The target was DNA polymerase III subunit chi from a Porticoccaceae bacterium.

Target sequence: MTRIDFKKFNNNEVCISGFIYNFIKSNYLRKNPVLCLVPSEEIKEKISNILWTQEPASFLPHSTSRTKELINISDKPEPLDHSNLLINFNEKSCDWFSRFDSVTEIIISDPTNIKAKQKSYTHYKRFGYEVAFEDLTVINS

Starting minibinder sequence: GLRVEVTIDEDSGNEVITFYNDGMTLILEVDEDGDYVATVIDPDDNEYEYIINDEIAEYFRSVASQ

The predicted pose of the binder on its target:
Amino acid sequence: MTRIDFKKFNNNEVCISGFIYNFIKSNYLRKNPVLCLVPSEEIKEKISNILWTQEPASFLPHSTSRTKELINISDKPEPLDHSNLLINFNEKSCDWFSRFDSVTEIIISDPTNIKAKQKSYTHYKRFGYEVAFEDLTVINS
Amino acid sequence: GLRVEVTIDEDSGNEVITFYNDGMTLILEVDEDGDYVATVIDPDDNEYEYIINDEIAEYFRSVASQ
């Protein structure tokens, strides 16, 4: 049964970048495939830049196209033959989330995003999924 | 830590910059069309080749000059 994990961040881009890089890198080193689902080409490029240039020089292999690699970043609503880890930057939950071993829902400190993610949280809980929550907004205080 | 080597490709005369970090290798070079090509070799010897944009390439060239 899919494990659901919500991770909440403040508006600190440095905090989000560091977490995302380390999270994806740790999965890459374990050879656990990652699909990172994003809402736009702009965010796709931002995540890709993080994987290339995060401290000191990371150059983590990934694809931003439909070509499947261990790490894919996609702005299209399709699973690209992934079934392991889904990282969801979209506001809405993914309809095909249950094909994945685990889903990480990213919450940013934007009122619209928070509201949409609260709906997703209630949805997962109502259908009986085990849902974890981690508040990462306090790590930088 | 990070180790950087700068060499010259004998055939083209172009600069080749190689980065080593955490068992990962990046080879940065310019192809005949003037595009930046990044070849990444992971700890398992898997090889990936990418055309990278000027912003990413300039970042790595800046790192190499430090």

All structures and binding outcomes described here were predicted by computation, and none was measured.

The first variant, L2W+A38E, was predicted to bind far more weakly than the starting design, which remained the reference (the best design up to that point). Binder L2, in a loop, had touched target A57, while A38, in strand 4, had rested against target W52. The variant could not be placed reliably on the target. Either added bulk or a charge beside the tryptophan ring could have been responsible.

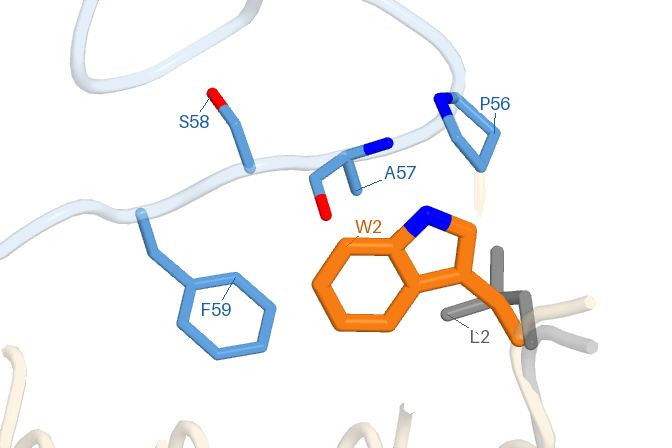
L2W is shown near target P56, A57, S58 and F59, with the variant laid onto the earlier pose, the old side chain gray, the new one orange and target residues blue. Here and below, any dashes link polar atoms that lie close in one sampled model; the description keeps to bonds found in a majority of the models.

In the presence of D22P+F60R, modelled binding appeared greatly diminished. Binder loop residue D22 had formed a salt bridge with target K25, and F60, in helix 1, had lain against target W52, A57 and F59. No dependable binding arrangement emerged. Proline cannot form a salt bridge and arginine is poorly suited to a nonpolar patch, but their effects could not be separated.

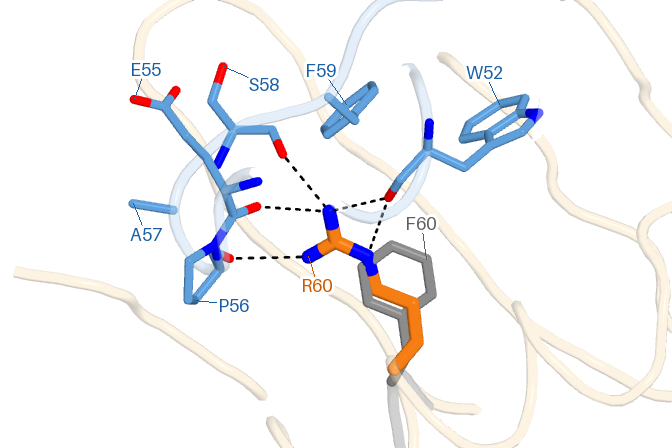
F60R is shown with target W52, A57, F59 and neighboring residues.

The binder with Y48P was expected to bind much less avidly than the reference. The tyrosine, in strand 5, had contacted target P61, whereas proline made no lasting contact. Binder Y50 also lost its hydrogen bond to the backbone of target H62, and binder F19 left target F59. Proline lacks a backbone amide hydrogen and fits poorly in strands, so it probably disturbed this part of the sheet as well as removing a ring.

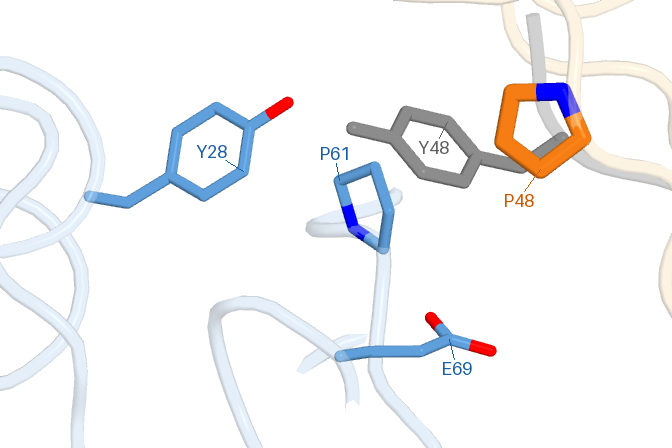
Y48P is shown with target Y28, P61 and E69.

In the E55K+Y59H variant, the predicted association was stronger, and this design became the reference. Both positions lay in binder helix 1. E55 had only grazed target N49, and K55 had no regular partner. Y59 had touched target T53 and hydrogen-bonded to the backbone of T53 and P56; histidine lay against both residues without those bonds. Binder V63 gained contact with P56, but binder F19 and N21 lost target F59, and the bridge from binder D22 to target K25 disappeared. These contacts did not readily explain the gain, and neither mutation could be credited alone.

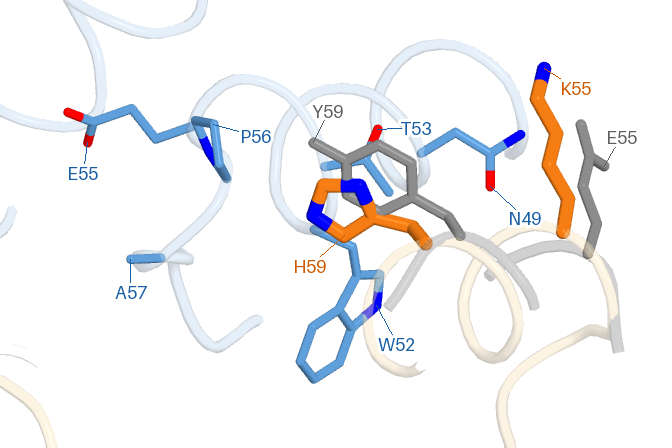
Y59H and E55K are shown with target N49, W52, T53, P56 and neighboring residues.

Introduced into this new reference, H59V was a setback for predicted binding. Valine kept the contact with target T53 but did not reach P56. Binder F19 and N21 regained target F59, while binder F60 lost it and Y50 lay less closely against target E69. A short, β-branched side chain may have suited this helical position less well than the rings of histidine or tyrosine.

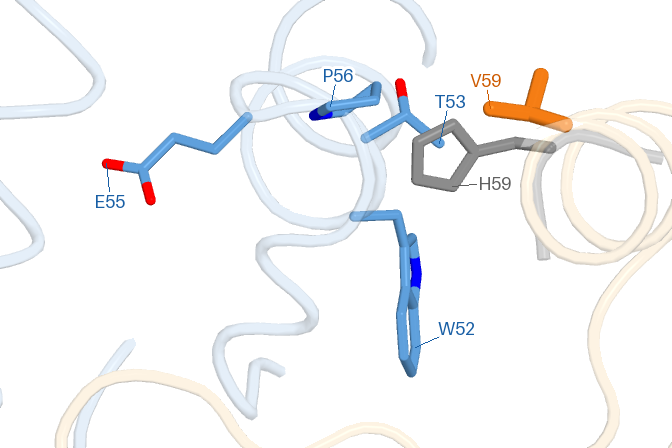
H59V is shown with target W52, T53, E55 and P56.

E49K left the binder about as adhesive toward the target in the model, and the reference was retained. Neither glutamate nor lysine at this strand 5 position engaged the target consistently, which probably explained why a charge reversal was tolerated.

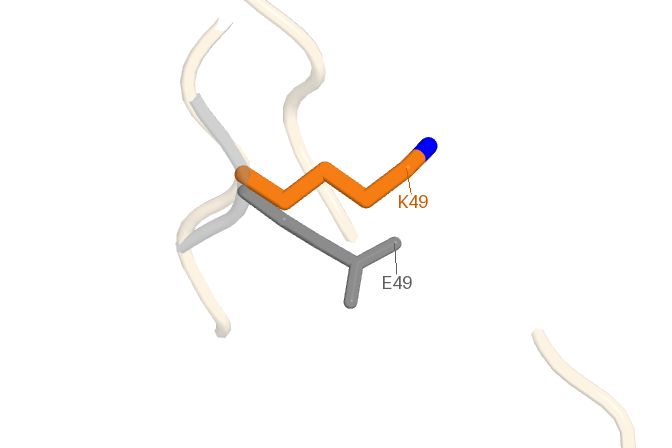
E49K is shown, with no target residue close enough to be drawn.

G23D improved predicted binding and was carried forward into the reference. The loop glycine had offered the target no persistent contact, whereas aspartate formed a salt bridge with target K25 and leaned against L29. Binder N21 added a hydrogen bond to the backbone of target S58, and both N21 and F19 returned to target F59, although binder H59 lost target P56. The gain plausibly came from giving K25 an acidic partner again, with the nearby loop settling more closely onto the target.

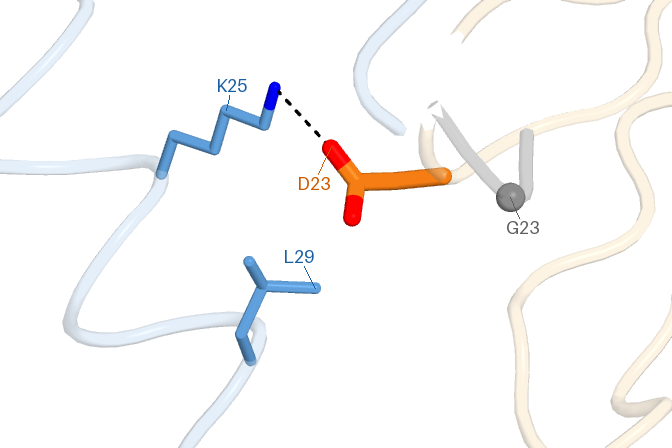
G23D is shown with target K25 and L29, with the old binder laid onto the new pose.

With P43G+I52T, computed binding appeared severely weakened. Binder P43, in a loop, had touched target L29, and I52, in strand 5, had touched target W52. The model found no trustworthy position for the variant. Glycine may have loosened the loop, and threonine offered the tryptophan less nonpolar surface, but neither mutation was examined alone.

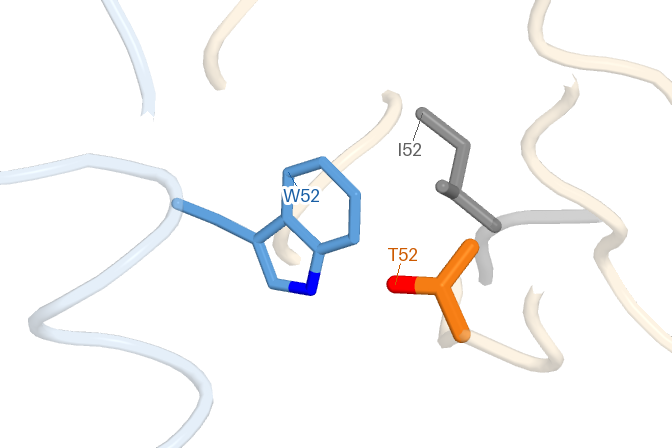
I52T is shown with target W52.

The binder carrying D23G+I56V was predicted to bind less avidly than the reference. Restoring glycine removed the contacts with target K25 and L29, and the hydrogen bonds from binder N21 to target S58 and from binder D42 to target Y28 were also lost. In helix 1, valine kept the isoleucine's contact with target W52 and added T53, while binder N53 gained hydrogen bonds to target E45 and N49. The decline agreed with the earlier benefit of D23, although a contribution from I56V could not be excluded.

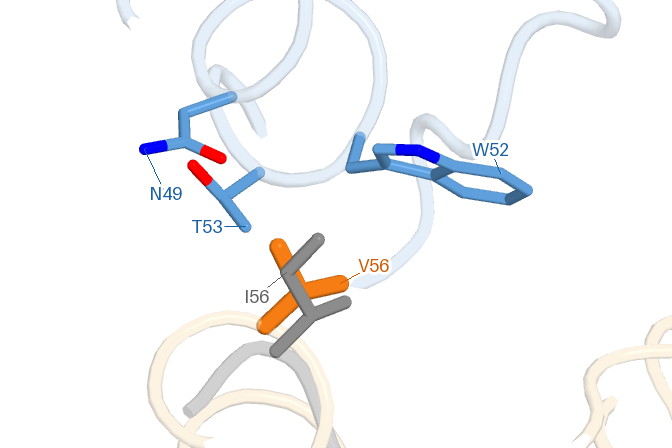
I56V is shown with target N49, W52 and T53.

In the Y50F variant, the modelled association was weaker than in the reference. This strand 5 tyrosine had contacted target W52, P61 and E69, and had hydrogen-bonded to E69 and the backbone of H62. Phenylalanine retained only W52 and P61. Since the two side chains differ by a single hydroxyl, that group appeared to anchor the ring at the polar edge of the site.

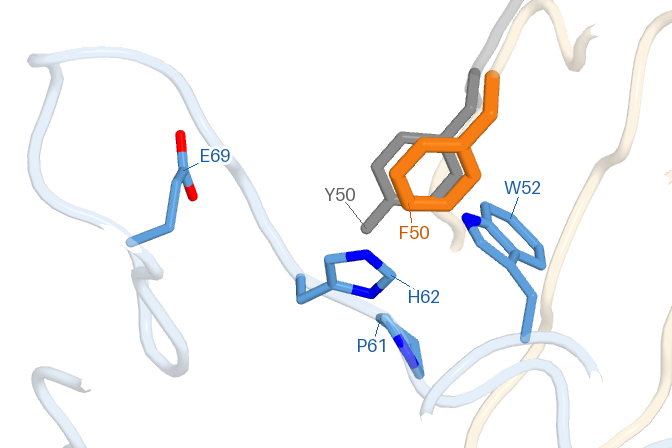
Y50F is shown with target W52, P61, H62 and E69.

A38V was a major setback for predicted binding. Valine still touched target W52, as alanine had, but binder N21 lost its hydrogen bonds to the backbone of target A57 and S58, and binder F19 lost target F59. New contacts from binder N53 and I56 to target E45, N49 and T53 evidently did not compensate. Two extra methyl groups may have been enough to shift the binder out of its close fit.

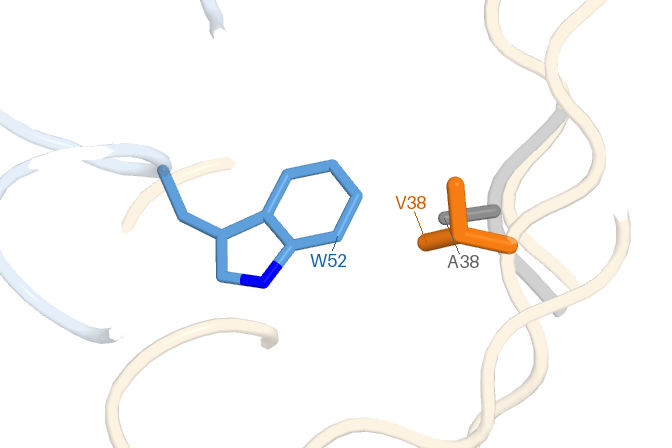
A38V is shown with target W52.

A38L rendered the binder far less adhesive in the prediction. Leucine also met target W52, and binder I56 gained target N49, but the same N21 hydrogen bonds and F19 contact vanished. Together with valine and the earlier glutamate-containing variant, this suggested that the space against W52 accommodated little more than a methyl group, even when the replacement was hydrophobic.

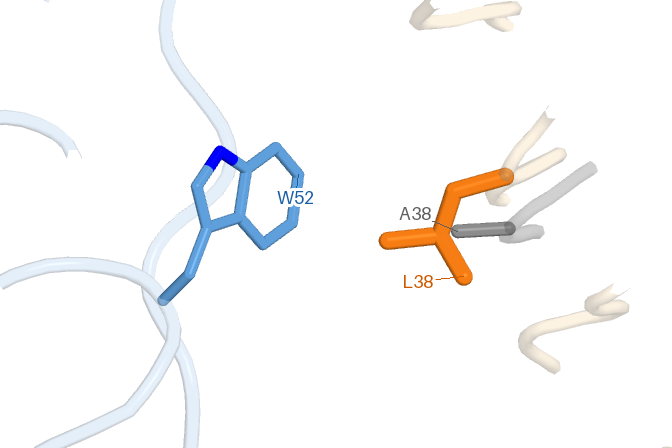
A38L is shown with target W52.

N21D+I56Q sharply impaired predicted binding. Binder loop residue N21 had hydrogen-bonded to the backbone of target A57 and S58 and touched F59; aspartate merely touched A57. Q56 stayed against target W52 and added a hydrogen bond to N49, but the bridge from binder D23 to target K25 was lost, as were the target contacts of binder L2 and F19. Unlike asparagine, aspartate cannot donate a side-chain hydrogen bond to a backbone carbonyl. This offered one explanation, and a polar glutamine beside W52 offered another.

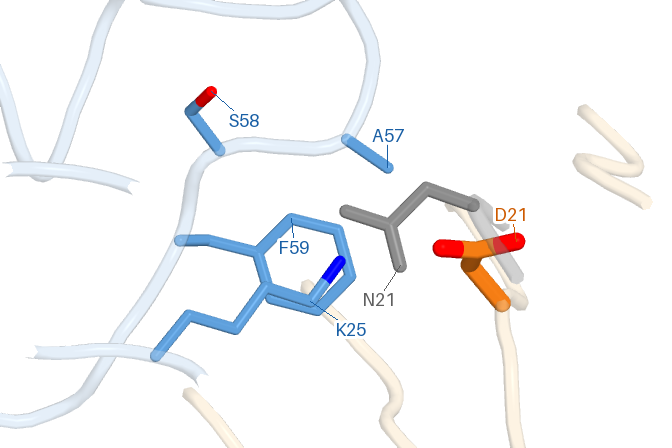
N21D is shown with target K25, A57, S58 and F59.

In the presence of D44E, modelled binding appeared markedly diminished. The loop aspartate had both nestled against target K31 and formed a salt bridge with it, whereas glutamate kept only the bridge. Binder D42 lay less closely against target Y28, binder N21 lost its bond to target S58, and binder F60 lost target A57. Charge alone was therefore insufficient, and the extra methylene may have upset the local geometry, although the contacts only partly explained so large an effect.

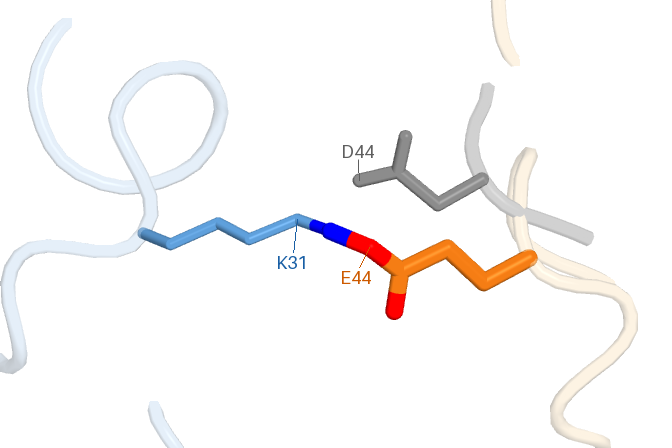
D44E is shown with target K31.

The binder with N21V+M24T was expected to bind less tightly than the reference. V21 touched target A57 and F59 but lacked the asparagine's hydrogen bonds. In the same loop, methionine had spanned target Y28, F59 and P61, while the shorter threonine reached only F59. Binder D23 also lost target K25 and L29, despite gains elsewhere at target N49 and T53. Lost hydrogen bonding and reduced reach could each have contributed.

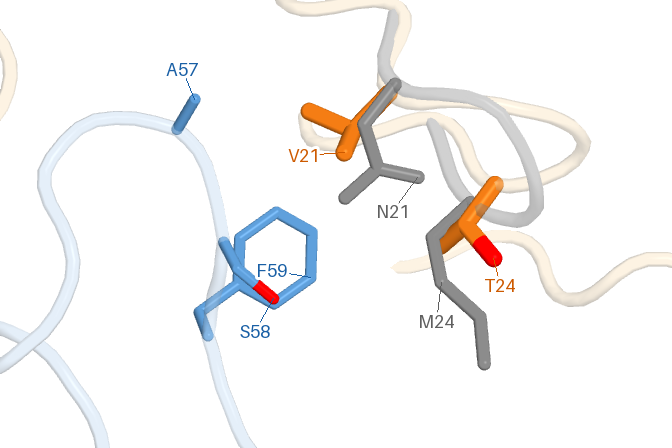
N21V and M24T are shown with target A57, S58 and F59, with the old binder laid onto the new pose.

In the F60I variant, the predicted association was weaker. Of the three target residues touched by phenylalanine, W52, A57 and F59, isoleucine retained only F59. Hydrophobicity alone seemed inadequate here, and a broad aromatic ring was probably needed to span the patch, consistent with the earlier arginine-containing variant.

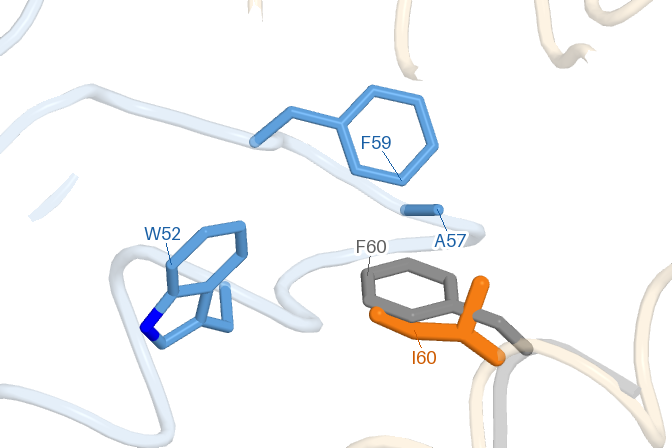
F60I is shown with target W52, A57 and F59.

Introduced into the reference, L26R was a severe setback for computed binding. The leucine, in strand 3, had rested against target F59, and with arginine the binder could not be positioned with any certainty. A long, charged side chain was probably difficult to accommodate among the nonpolar residues surrounding that ring.

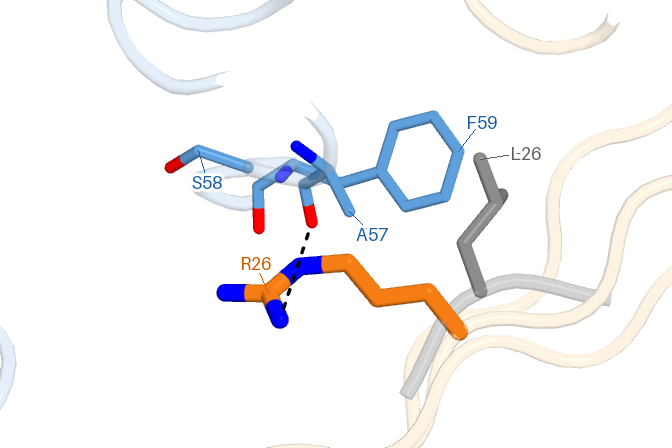
L26R is shown with target A57, S58 and F59.

N46M made the binder neither appreciably more nor less adhesive in the model, and it was not retained. The strand 5 asparagine had only brushed target K31, and methionine made no sustained contact, suggesting that this position contributed little to the interface.

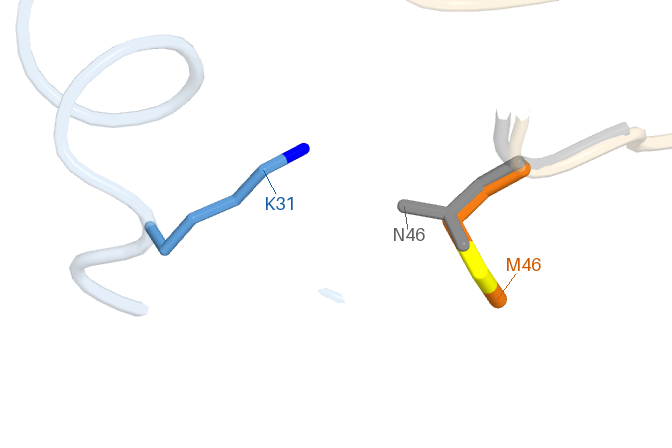
N46M is shown with target K31.

The best design overall therefore carried G23D+E55K+Y59H. It was predicted to bind far better than the starting design, and its interface was modelled with confidence.

Final minibinder sequence: GLRVEVTIDEDSGNEVITFYNDDMTLILEVDEDGDYVATVIDPDDNEYEYIINDKIAEHFRSVASQ

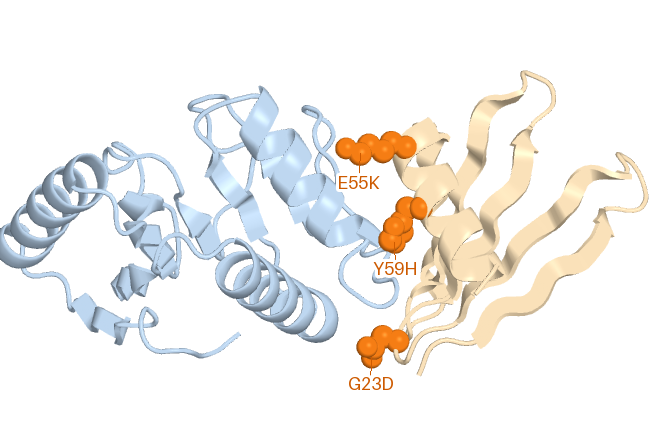
The final complex is shown with the target pale blue, the binder pale orange and the side chains that differ from the start as orange spheres.

Taken together, the predictions favored a closely fitted nonpolar surface over target W52, F59 and P61. The binder supplied it through F19, M24, L26, A38, V40, Y48, Y50, I52, I56 and F60, although F19 and V40 were never varied and M24, I52 and I56 changed only in pairs. Shape mattered alongside hydrophobicity: the preferred residues were a small alanine at 38, an aromatic ring at 60, an uncharged leucine at 26, and a tyrosine at 50 whose hydroxyl could reach target H62 and E69.

Around this core, the predictions favored aspartate at binder position 23 for target K25, and aspartate rather than glutamate at 44 for target K31, which binder D42 also engaged. Asparagine at 21 supplied hydrogen bonds to the backbone of target A57 and S58, and histidine was preferred to valine at 59, beside target T53. Binder positions 46 and 49 tolerated the mutations tried. The changes to avoid, on these predictions, were added bulk against target W52 at position 38, charge within the nonpolar patch, proline at strand position 48, and the loss of well-placed hydrogen-bonding groups.